# Shaping a nanobody against a DUF2007 domain

The target is a DUF2007 domain-containing protein from Prolixibacteraceae.

Target sequence: MNDHGKIVELYSGDEVTIQHLKQELEAAGIATMLKDGFNQGNAAGFVGGTPSVVELLVNEKDLLRAQEILKTIQGA

Starting nanobody, numbered sequentially rather than by an antibody scheme: QVQLQESGGGTVQPGGSLKLSCSAAPEIARLFSIMGWFRQAPGQEREFVAGIILLGGKTYYADSVKGRFTISRDNAMNAVYLQMNSVKAEDTAVYYCAARYSLTPSPRPEKYNYWGQGTQVTVSS

A model of the two together, with the target as the first chain:
């Protein structure tokens, strides 16, 4: 990816979880932004999903690093 | 734009089965956290069918297909599949593969970053 200005969603969830992830990403040198989201629990089969309240955004240039960090936190 | 390639569409009788495939080039597939399937029948909005979180393989389904359709992935091929069993006339639609960067599942089409061109599934009565 060569688009240095594009901001993309990395994760969405409740504010407490988002603030924790934001702090972890920023400690790794990744700038983040927050945006109010919408609830997304209505599709059938979203067992255990929480409604998205806040979106955690990163610059696309940092997307791969940010995803790897979150995967390590969430499922490593 | 990243290209996803669907295949496997066609005509199937009610009660029958069909398997759809979707693939992406390995270098672009590393960007995806979630892949899924949507469908659109004439005169209707594009609707969520099934999704899979690539890390860990957790799956999600629309109520209308739960128990009949199964989404799966091939880790080696960067591909996902939709096994359609016990098909009904209302399953007739163009089926689209979609992918998103976010690690959070969504049933909303506007949240997906990449789309295939679609493959027609027709359930003949």
């Amino acid at each position: 990816m060569n688009d240095h200005g594009k901001i993309v969603e990395l994760y969405s969830g409740d504010e407490v979880t988002i603030q924790h992830l934001k702090q972890e990403l920023e400690a790794a040198g990744i700038a983040t932004m927050l945006k109010d989201g919408f609830n997304q629990g209505n599709a059938a089969g979203f067992v255990g999903g929480t409604p998205s309240v806040v979106e955690l955004l990163v610059n696309e240039k940092d997307l791969l690093r940010a995803q790897e960090i979150l995967k390590t936190i969430q499922g490593a | 734009q990243v290209q996803l390639q669907e295949s496997g569409g066609g005509t199937v009788q009610p009660g029958g089965s069909l398997k759809l495939s979707c693939s992406a080039a390995p270098e672009i597939a590393r960007l995806f956290s979630i892949m899924g399937w949507f469908r659109q029948a004439p005169g209707q909005e594009r609707e969520f069918v099934a999704g899979i979180i690539l890390l860990g393989g957790k799956t999600y389904y629309a109520d209308s297909v739960k128990g009949r359709f199964t989404i799966s992935r091939d880790n080696a091929m960067n591909a996902v599949y939709l096994q359609m069993n016990s098909v009904k006339a209302e399953d007739t639609a163009v089926y689209y593969c979609a992918a998103r960067y976010s690690l959070t599942p969504s049933p909303r089409p506007e949240k997906y970053n990449y789309w295939g061109q679609g493959t027609q599934v027709t359930v003949s009565s």

All structures and outcomes here are computed predictions that have not been verified by measurement.

## CDR1 and CDR3

Is it worth mutating the binder's Ser33 to Pro and Ser106 to His?

Result: Probably not; binding is predicted to fall sharply. Ser33 hydrogen-bonds to target Gln67, while Ser106 only grazes target Phe46. The candidate cannot be placed reliably. Proline removes a hydroxyl and constrains the backbone, making it a suspect, though either mutation could be responsible.

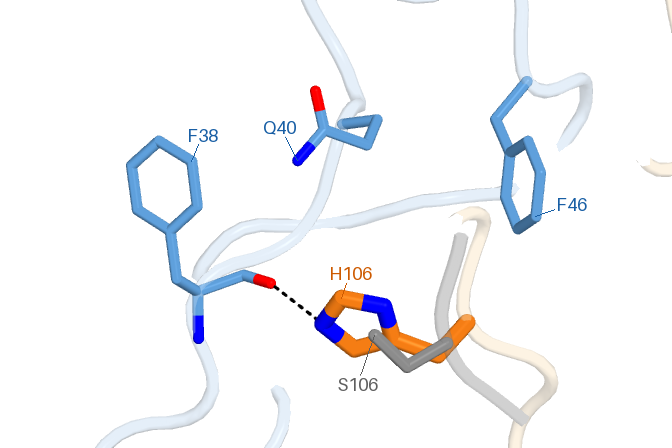
Ser106 to His, with the old side chain gray, the new one orange, and target Phe38, Gln40 and Phe46 blue. Each close-up shows one of several predicted models, with close polar atoms joined by dashes; the text goes by what most predictions agree on, which may be fewer bonds.

Which way does binding move with Pro105 to Ile and Arg108 to Phe?

Result: No real change is expected, so the parent sequence stays. Isoleucine rests against target Phe46 as proline does, and Phe108 reaches target Gln40, whereas arginine has no stable partner. An added contact need not bring a gain.

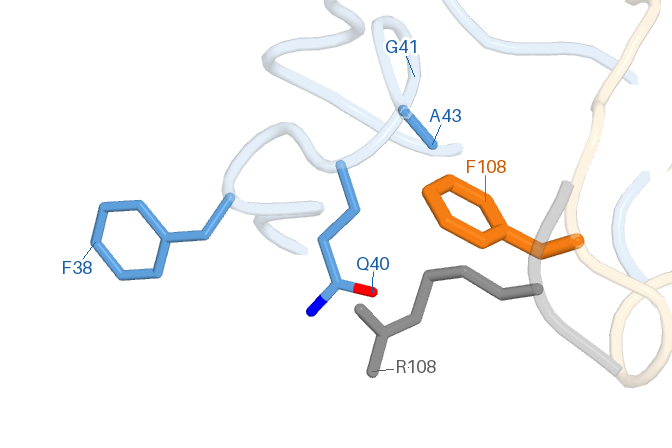
Arg108 to Phe, with target Phe38, Gln40, Gly41 and Ala43.

Would we miss a better binder by skipping Leu103 to Ile with Arg108 to Pro?

Result: No, drop it; predicted binding declines steeply. Leu103 forms a backbone hydrogen bond with target Leu10 and lies against target Leu70 and Lys71, linking a strand to a helix. The candidate has no dependable bound arrangement, so contacts cannot tell us which mutation does the damage.

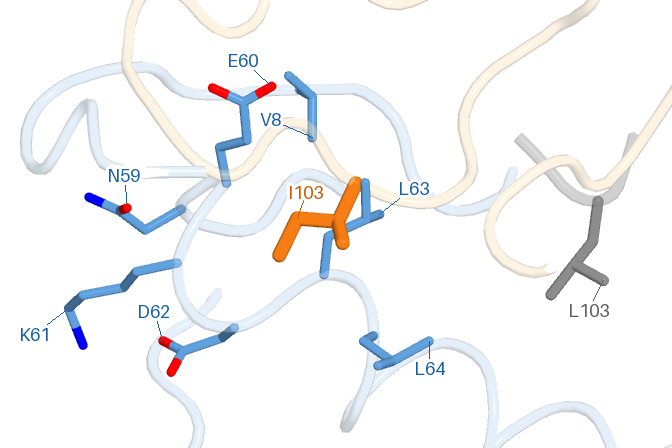
Leu103 to Ile, overlaid on the parent's pose, with target Val8, Glu60, Leu63 and Leu64.

## CDR1 and CDR2 along the helical face

Does Leu55 to Phe bind worse than the parent sequence?

Result: No, it is predicted to bind better, and it becomes the parent sequence. Leucine touches target Lys71; phenylalanine also reaches target Gly75, suggesting that the larger ring covers more of the helix. In the binder's framework, Tyr60 gains contact with target Gly48, and Asp63 meets target Gly45 and forms a backbone hydrogen bond with it.

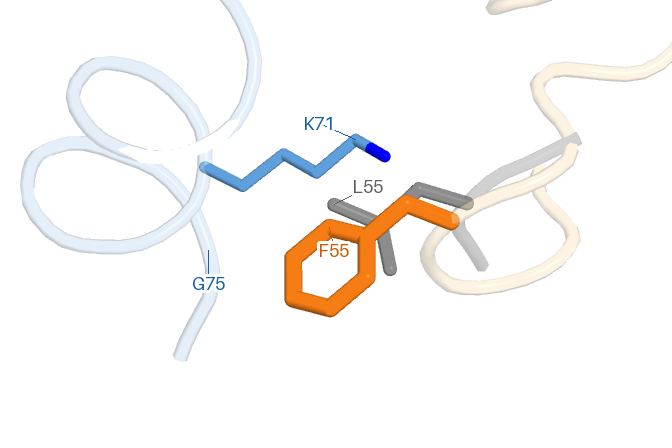
Leu55 to Phe, with target Lys71 and Gly75.

Is Leu31 to Arg, together with Pro105 to Phe, worth making?

Result: Probably, yes. A gain is predicted, and both mutations carry forward. Arg31 keeps leucine's contact with target Leu64 and its backbone hydrogen bond to target Gln67, while adding target Leu63. Arginine's long hydrocarbon stem can suit such nonpolar neighbors.

Pro105 skims target Phe46 and Gly48, but Phe105 has no lasting contact, and the binder's Phe48, Tyr60 and Asp63 lose interactions with that region. The contacts thus point toward Arg31, although this pair does not isolate it.

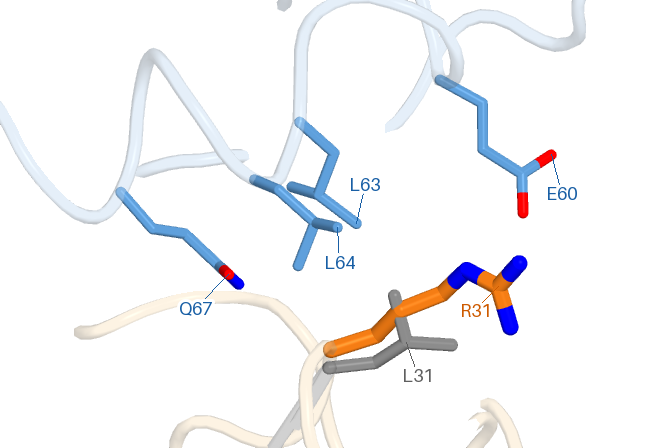
Leu31 to Arg, with target Glu60, Leu63, Leu64 and Gln67.

In which direction do Ser33 to Asn and Phe55 to Leu take binding?

Result: Far downward, in the prediction. In the parent sequence, Ser33 hydrogen-bonds to target Gln67 and Phe55 leans on target Lys71; the candidate finds no convincing placement. Leu55 allows a defined complex in the starting design, so the bulkier asparagine may be the larger problem.

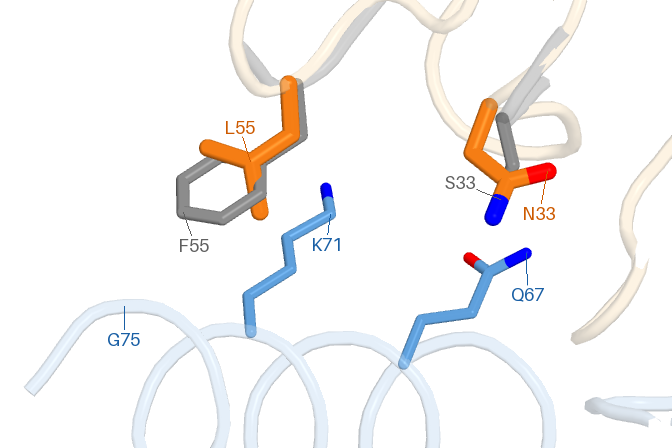
Ser33 to Asn and Phe55 to Leu, overlaid on the parent's pose, with target Gln67, Lys71 and Gly75.

## Where strand meets helix

If we leave out Arg30 to Lys with Leu103 to Val, do we lose a better binder?

Result: No; binding is expected to decline. Lys30 settles against target Leu64, which arginine only brushes. Val103 keeps the backbone bond to target Leu10 and contact with target Leu70, but trades target Lys71 for Tyr11. Valine may be too short to reach as far along the helix.

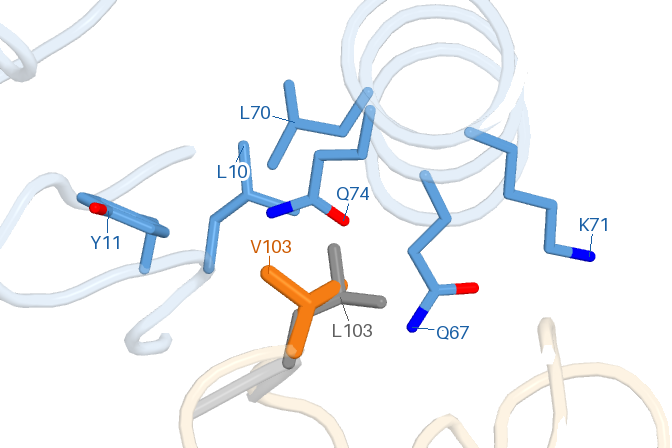
Leu103 to Val, with target Leu10, Tyr11, Leu70 and Lys71.

Is a candidate with Phe32 to Ile and Thr104 to Ser worse than the parent sequence?

Result: No, its modelled binding is better, and both mutations are kept. Neither residue at 32 holds a steady contact with the target. Ser104 retains threonine's hydrogen bond to the backbone of target Ser12 and now nestles against target Tyr11 and Ser12. Losing a methyl group may let it sit closer, though Ile32 could help indirectly.

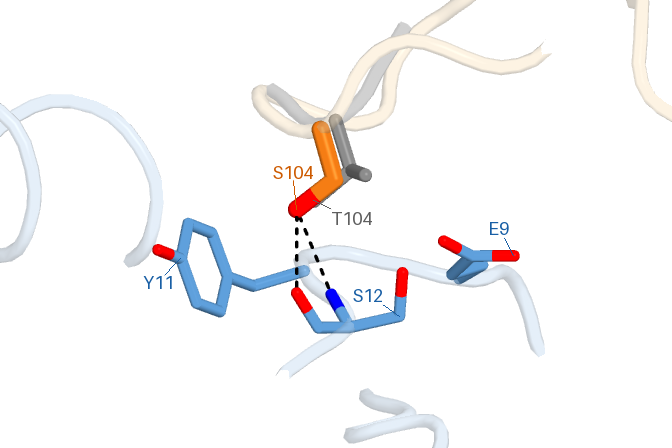
Thr104 to Ser, with target Glu9, Tyr11 and Ser12.

Would Leu103 to Phe with Ser104 to Thr pay off?

Result: Probably not; weaker binding is predicted. Phe103 keeps leucine's interactions and adds packing against target Leu10 and Gln67. Thr104 keeps its hydrogen bond but loses the close fit to target Tyr11 and Ser12. That reversal could explain the loss, so the ring's own effect remains uncertain.

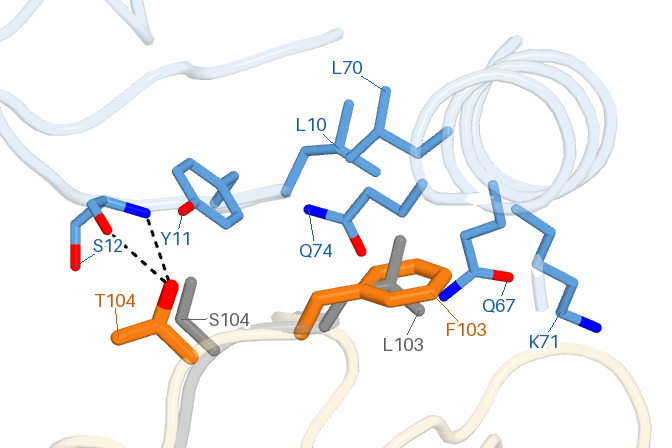
Leu103 to Phe and Ser104 to Thr, with target Leu10, Tyr11, Ser12, Gln67 and Leu70.

Does binding go up or down with Ser33 to Gln and Leu103 to Val?

Result: Down, by a large predicted margin. Gln33 keeps a hydrogen bond to target Gln67 and adds one to target Lys71, and binder Lys111 gains a salt bridge with target Glu9. Val103, however, leaves target Leu70 and Lys71 for Tyr11. The new polar bonds may not repay the lost packing, or glutamine may itself fit poorly.

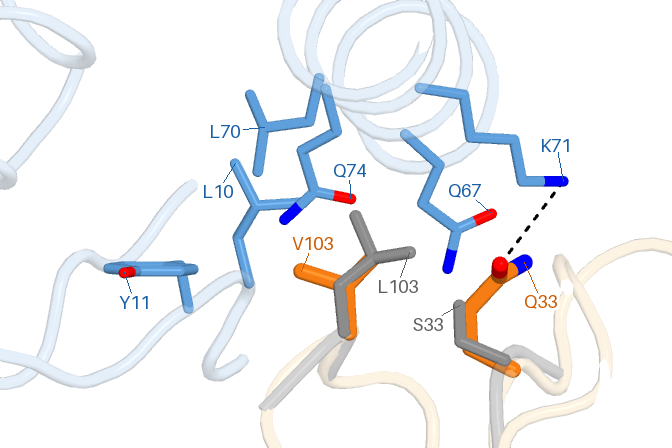
Ser33 to Gln and Leu103 to Val, with target Tyr11, Gln67, Leu70 and Lys71.

## CDR3 along the strand

Would setting aside Arg100 to Phe cost us a better binder?

Result: No, let it go; computed binding is far worse. Arg100 forms a salt bridge with target Glu9, and with phenylalanine no trustworthy complex emerges. This mutation stands alone, so the loss belongs to it, probably because a neutral ring cannot partner the carboxylate.

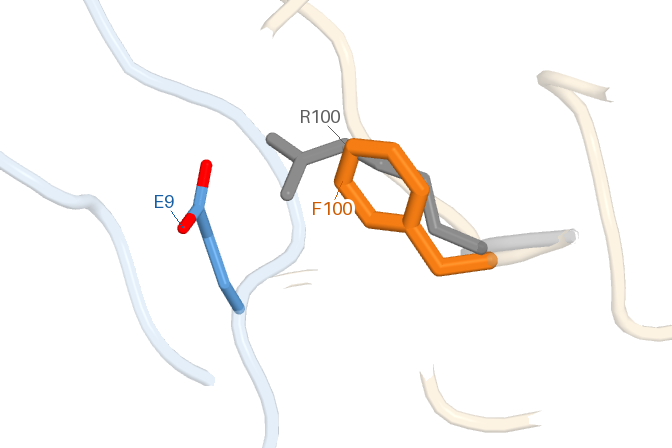
Arg100 to Phe, overlaid on the parent's pose, with target Glu9.

Is Ser104 to Gly worse at binding than the parent sequence?

Result: Yes, it is predicted to be worse. Glycine loses the hydrogen bond to target Ser12 and makes only glancing contact with the strand. Binder Ser102 and Leu103 pick up interactions with target Tyr11, but these apparently cannot replace serine's hydroxyl and fit. A more flexible loop may also carry a cost.

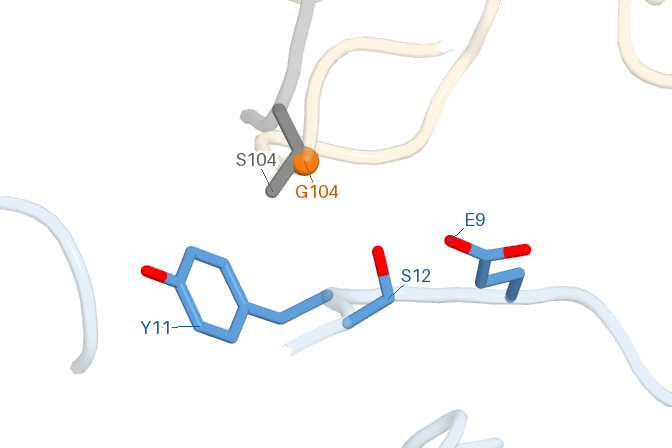
Ser104 to Gly, with target Glu9, Tyr11 and Ser12.

## Around target Glu60 and Leu63

Are Arg31 to Met and Ser104 to Asp worth adopting?

Result: Probably not; a large drop in binding is expected. In the current parent sequence, Arg31 also forms a salt bridge with target Glu60, which methionine loses while keeping the other helix contacts. Asp104 retains serine's contacts but puts negative charge near target Glu9, and binder Ser102 loses its hydrogen bond to that glutamate. Both mutations plausibly worsen the match to an acidic surface.

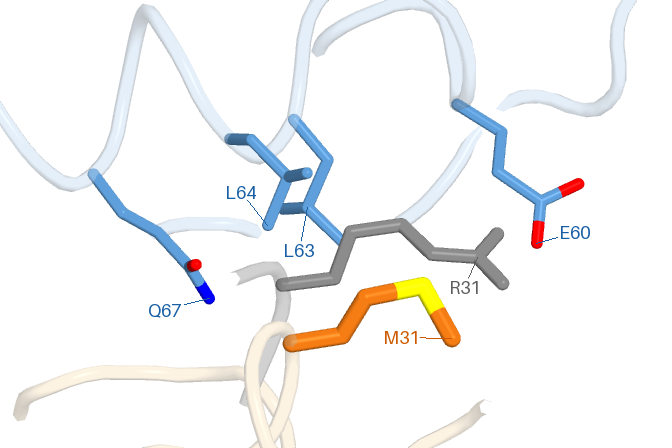
Arg31 to Met, with target Glu60, Leu63, Leu64 and Gln67.

Which way does binding shift with Arg31 to Gln and Phe55 to Gln?

Result: Downward; modelled binding deteriorates. Gln31 still meets target Leu63, Leu64 and Gln67, but has no charge to pair with target Glu60. Gln55 touches target Lys71 without reaching Gly75. Either loss could matter.

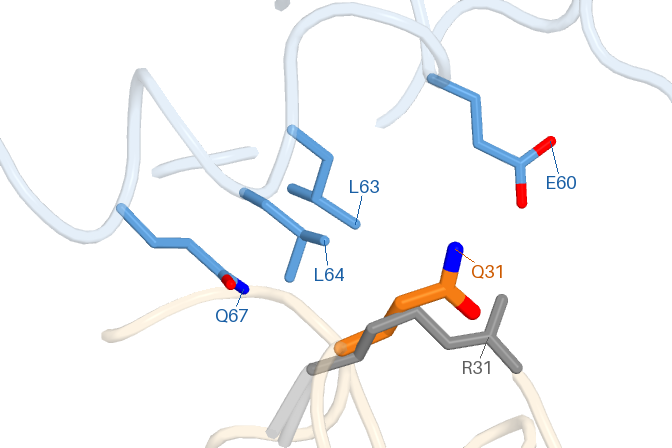
Arg31 to Gln, with target Glu60, Leu63, Leu64 and Gln67.

Suppose we pass over Tyr101 to Gly with Ser104 to Pro: do we miss a better binder?

Result: No; predicted binding is far poorer. Tyr101 lies against target Val8 and Leu63, hydrogen-bonds to target Glu60, and bonds through its backbone to target Gln67. Glycine removes that side chain, while proline removes the hydroxyl at 104. Without a reliable model of this complex, we cannot apportion the blame.

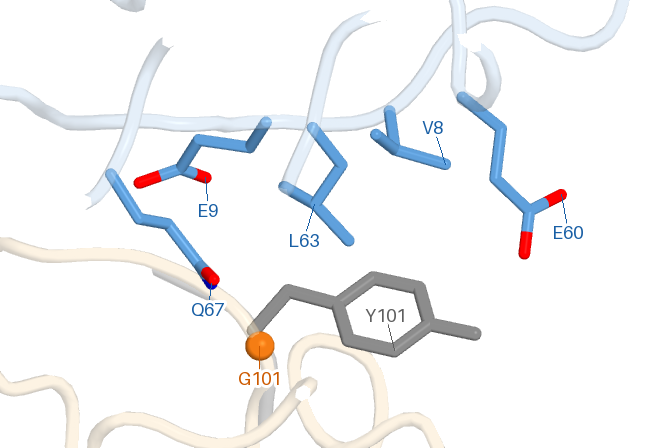
Tyr101 to Gly, with target Val8, Glu9, Glu60, Leu63 and Gln67.

Do Tyr101 to Val and Leu103 to Phe leave binding weaker than in the parent sequence?

Result: Yes, weaker in the prediction. Val101 keeps target Leu63 and the backbone bond to target Gln67, but loses target Val8 and Glu60. Phe103 adds contact with target Gln67. Tyrosine's reach and hydroxyl are probably missed, although phenylalanine may contribute to the decline.

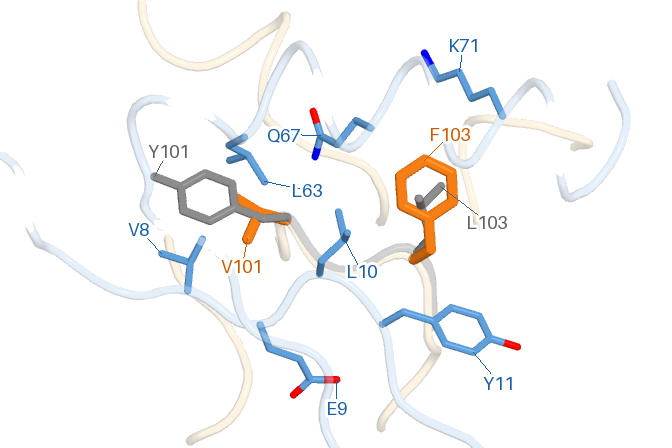
Tyr101 to Val and Leu103 to Phe, with target Val8, Leu10, Leu63, Gln67 and Lys71.

Is Arg31 to Trp worth making?

Result: Probably not; binding is predicted to fall. Tryptophan preserves the contacts with target Leu63, Leu64 and Gln67 but gives up the salt bridge to target Glu60. Methionine and glutamine show the same pattern, and this lone mutation strengthens the inference that the charge matters.

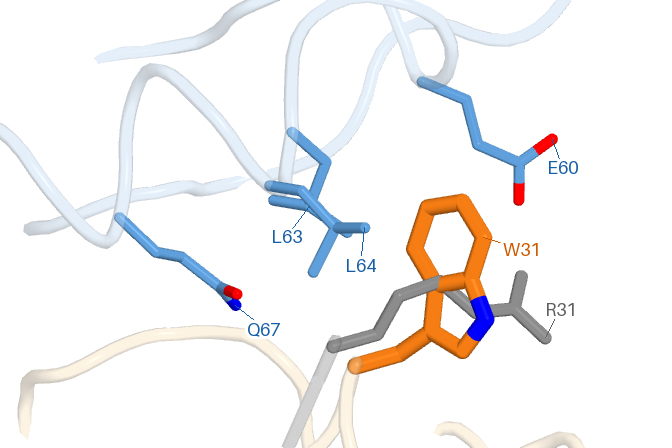
Arg31 to Trp, with target Glu60, Leu63, Leu64 and Gln67.

## The whole interface

The best design carries Leu31 to Arg, Phe32 to Ile, Leu55 to Phe, Thr104 to Ser and Pro105 to Phe. It is predicted to bind far better than the start, with a confidently modelled interface.

Final sequence: QVQLQESGGGTVQPGGSLKLSCSAAPEIARRISIMGWFRQAPGQEREFVAGIILFGGKTYYADSVKGRFTISRDNAMNAVYLQMNSVKAEDTAVYYCAARYSLSFSPRPEKYNYWGQGTQVTVSS

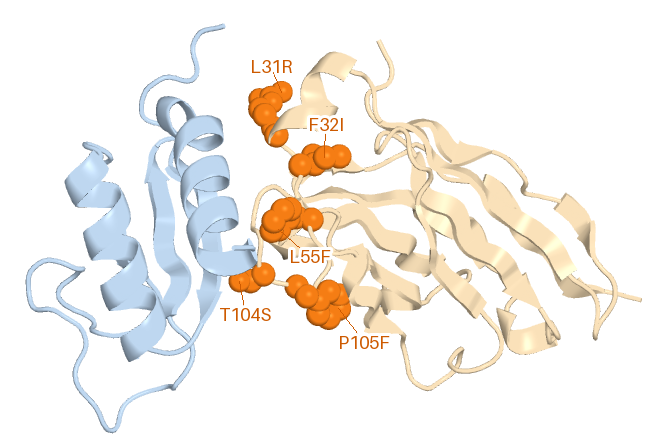
The final complex, with the target pale blue, the binder pale orange and the mutated side chains as orange spheres.

What does this target want? The predictions favor a CDR3 that follows its strand: a positive Arg100 and a hydroxyl-bearing Ser102 for target Glu9, Leu103 bonded to the backbone of target Leu10 while reaching Leu70 and Lys71, and a small, neutral Ser104 for target Ser12. Binder Lys111 pairs with target Glu55.

On the helical face, they favor a long, positive Arg31 and an aromatic, hydrogen-bonding Tyr101 around target Glu60 and Leu63, a small Ser33 at target Gln67, and a broad Phe55 over target Lys71 and Gly75. Binder Ile32 and Phe105 have no stable target partner, and their individual value is unknown.

The predictions argue against removing positive charge at binder positions 31 and 100, or stripping the side chain from 104. On the less direct evidence of paired mutations, they also discourage an acid at 104, a smaller residue at 101, and replacing Ser33 or Leu103, even when the replacement adds contacts.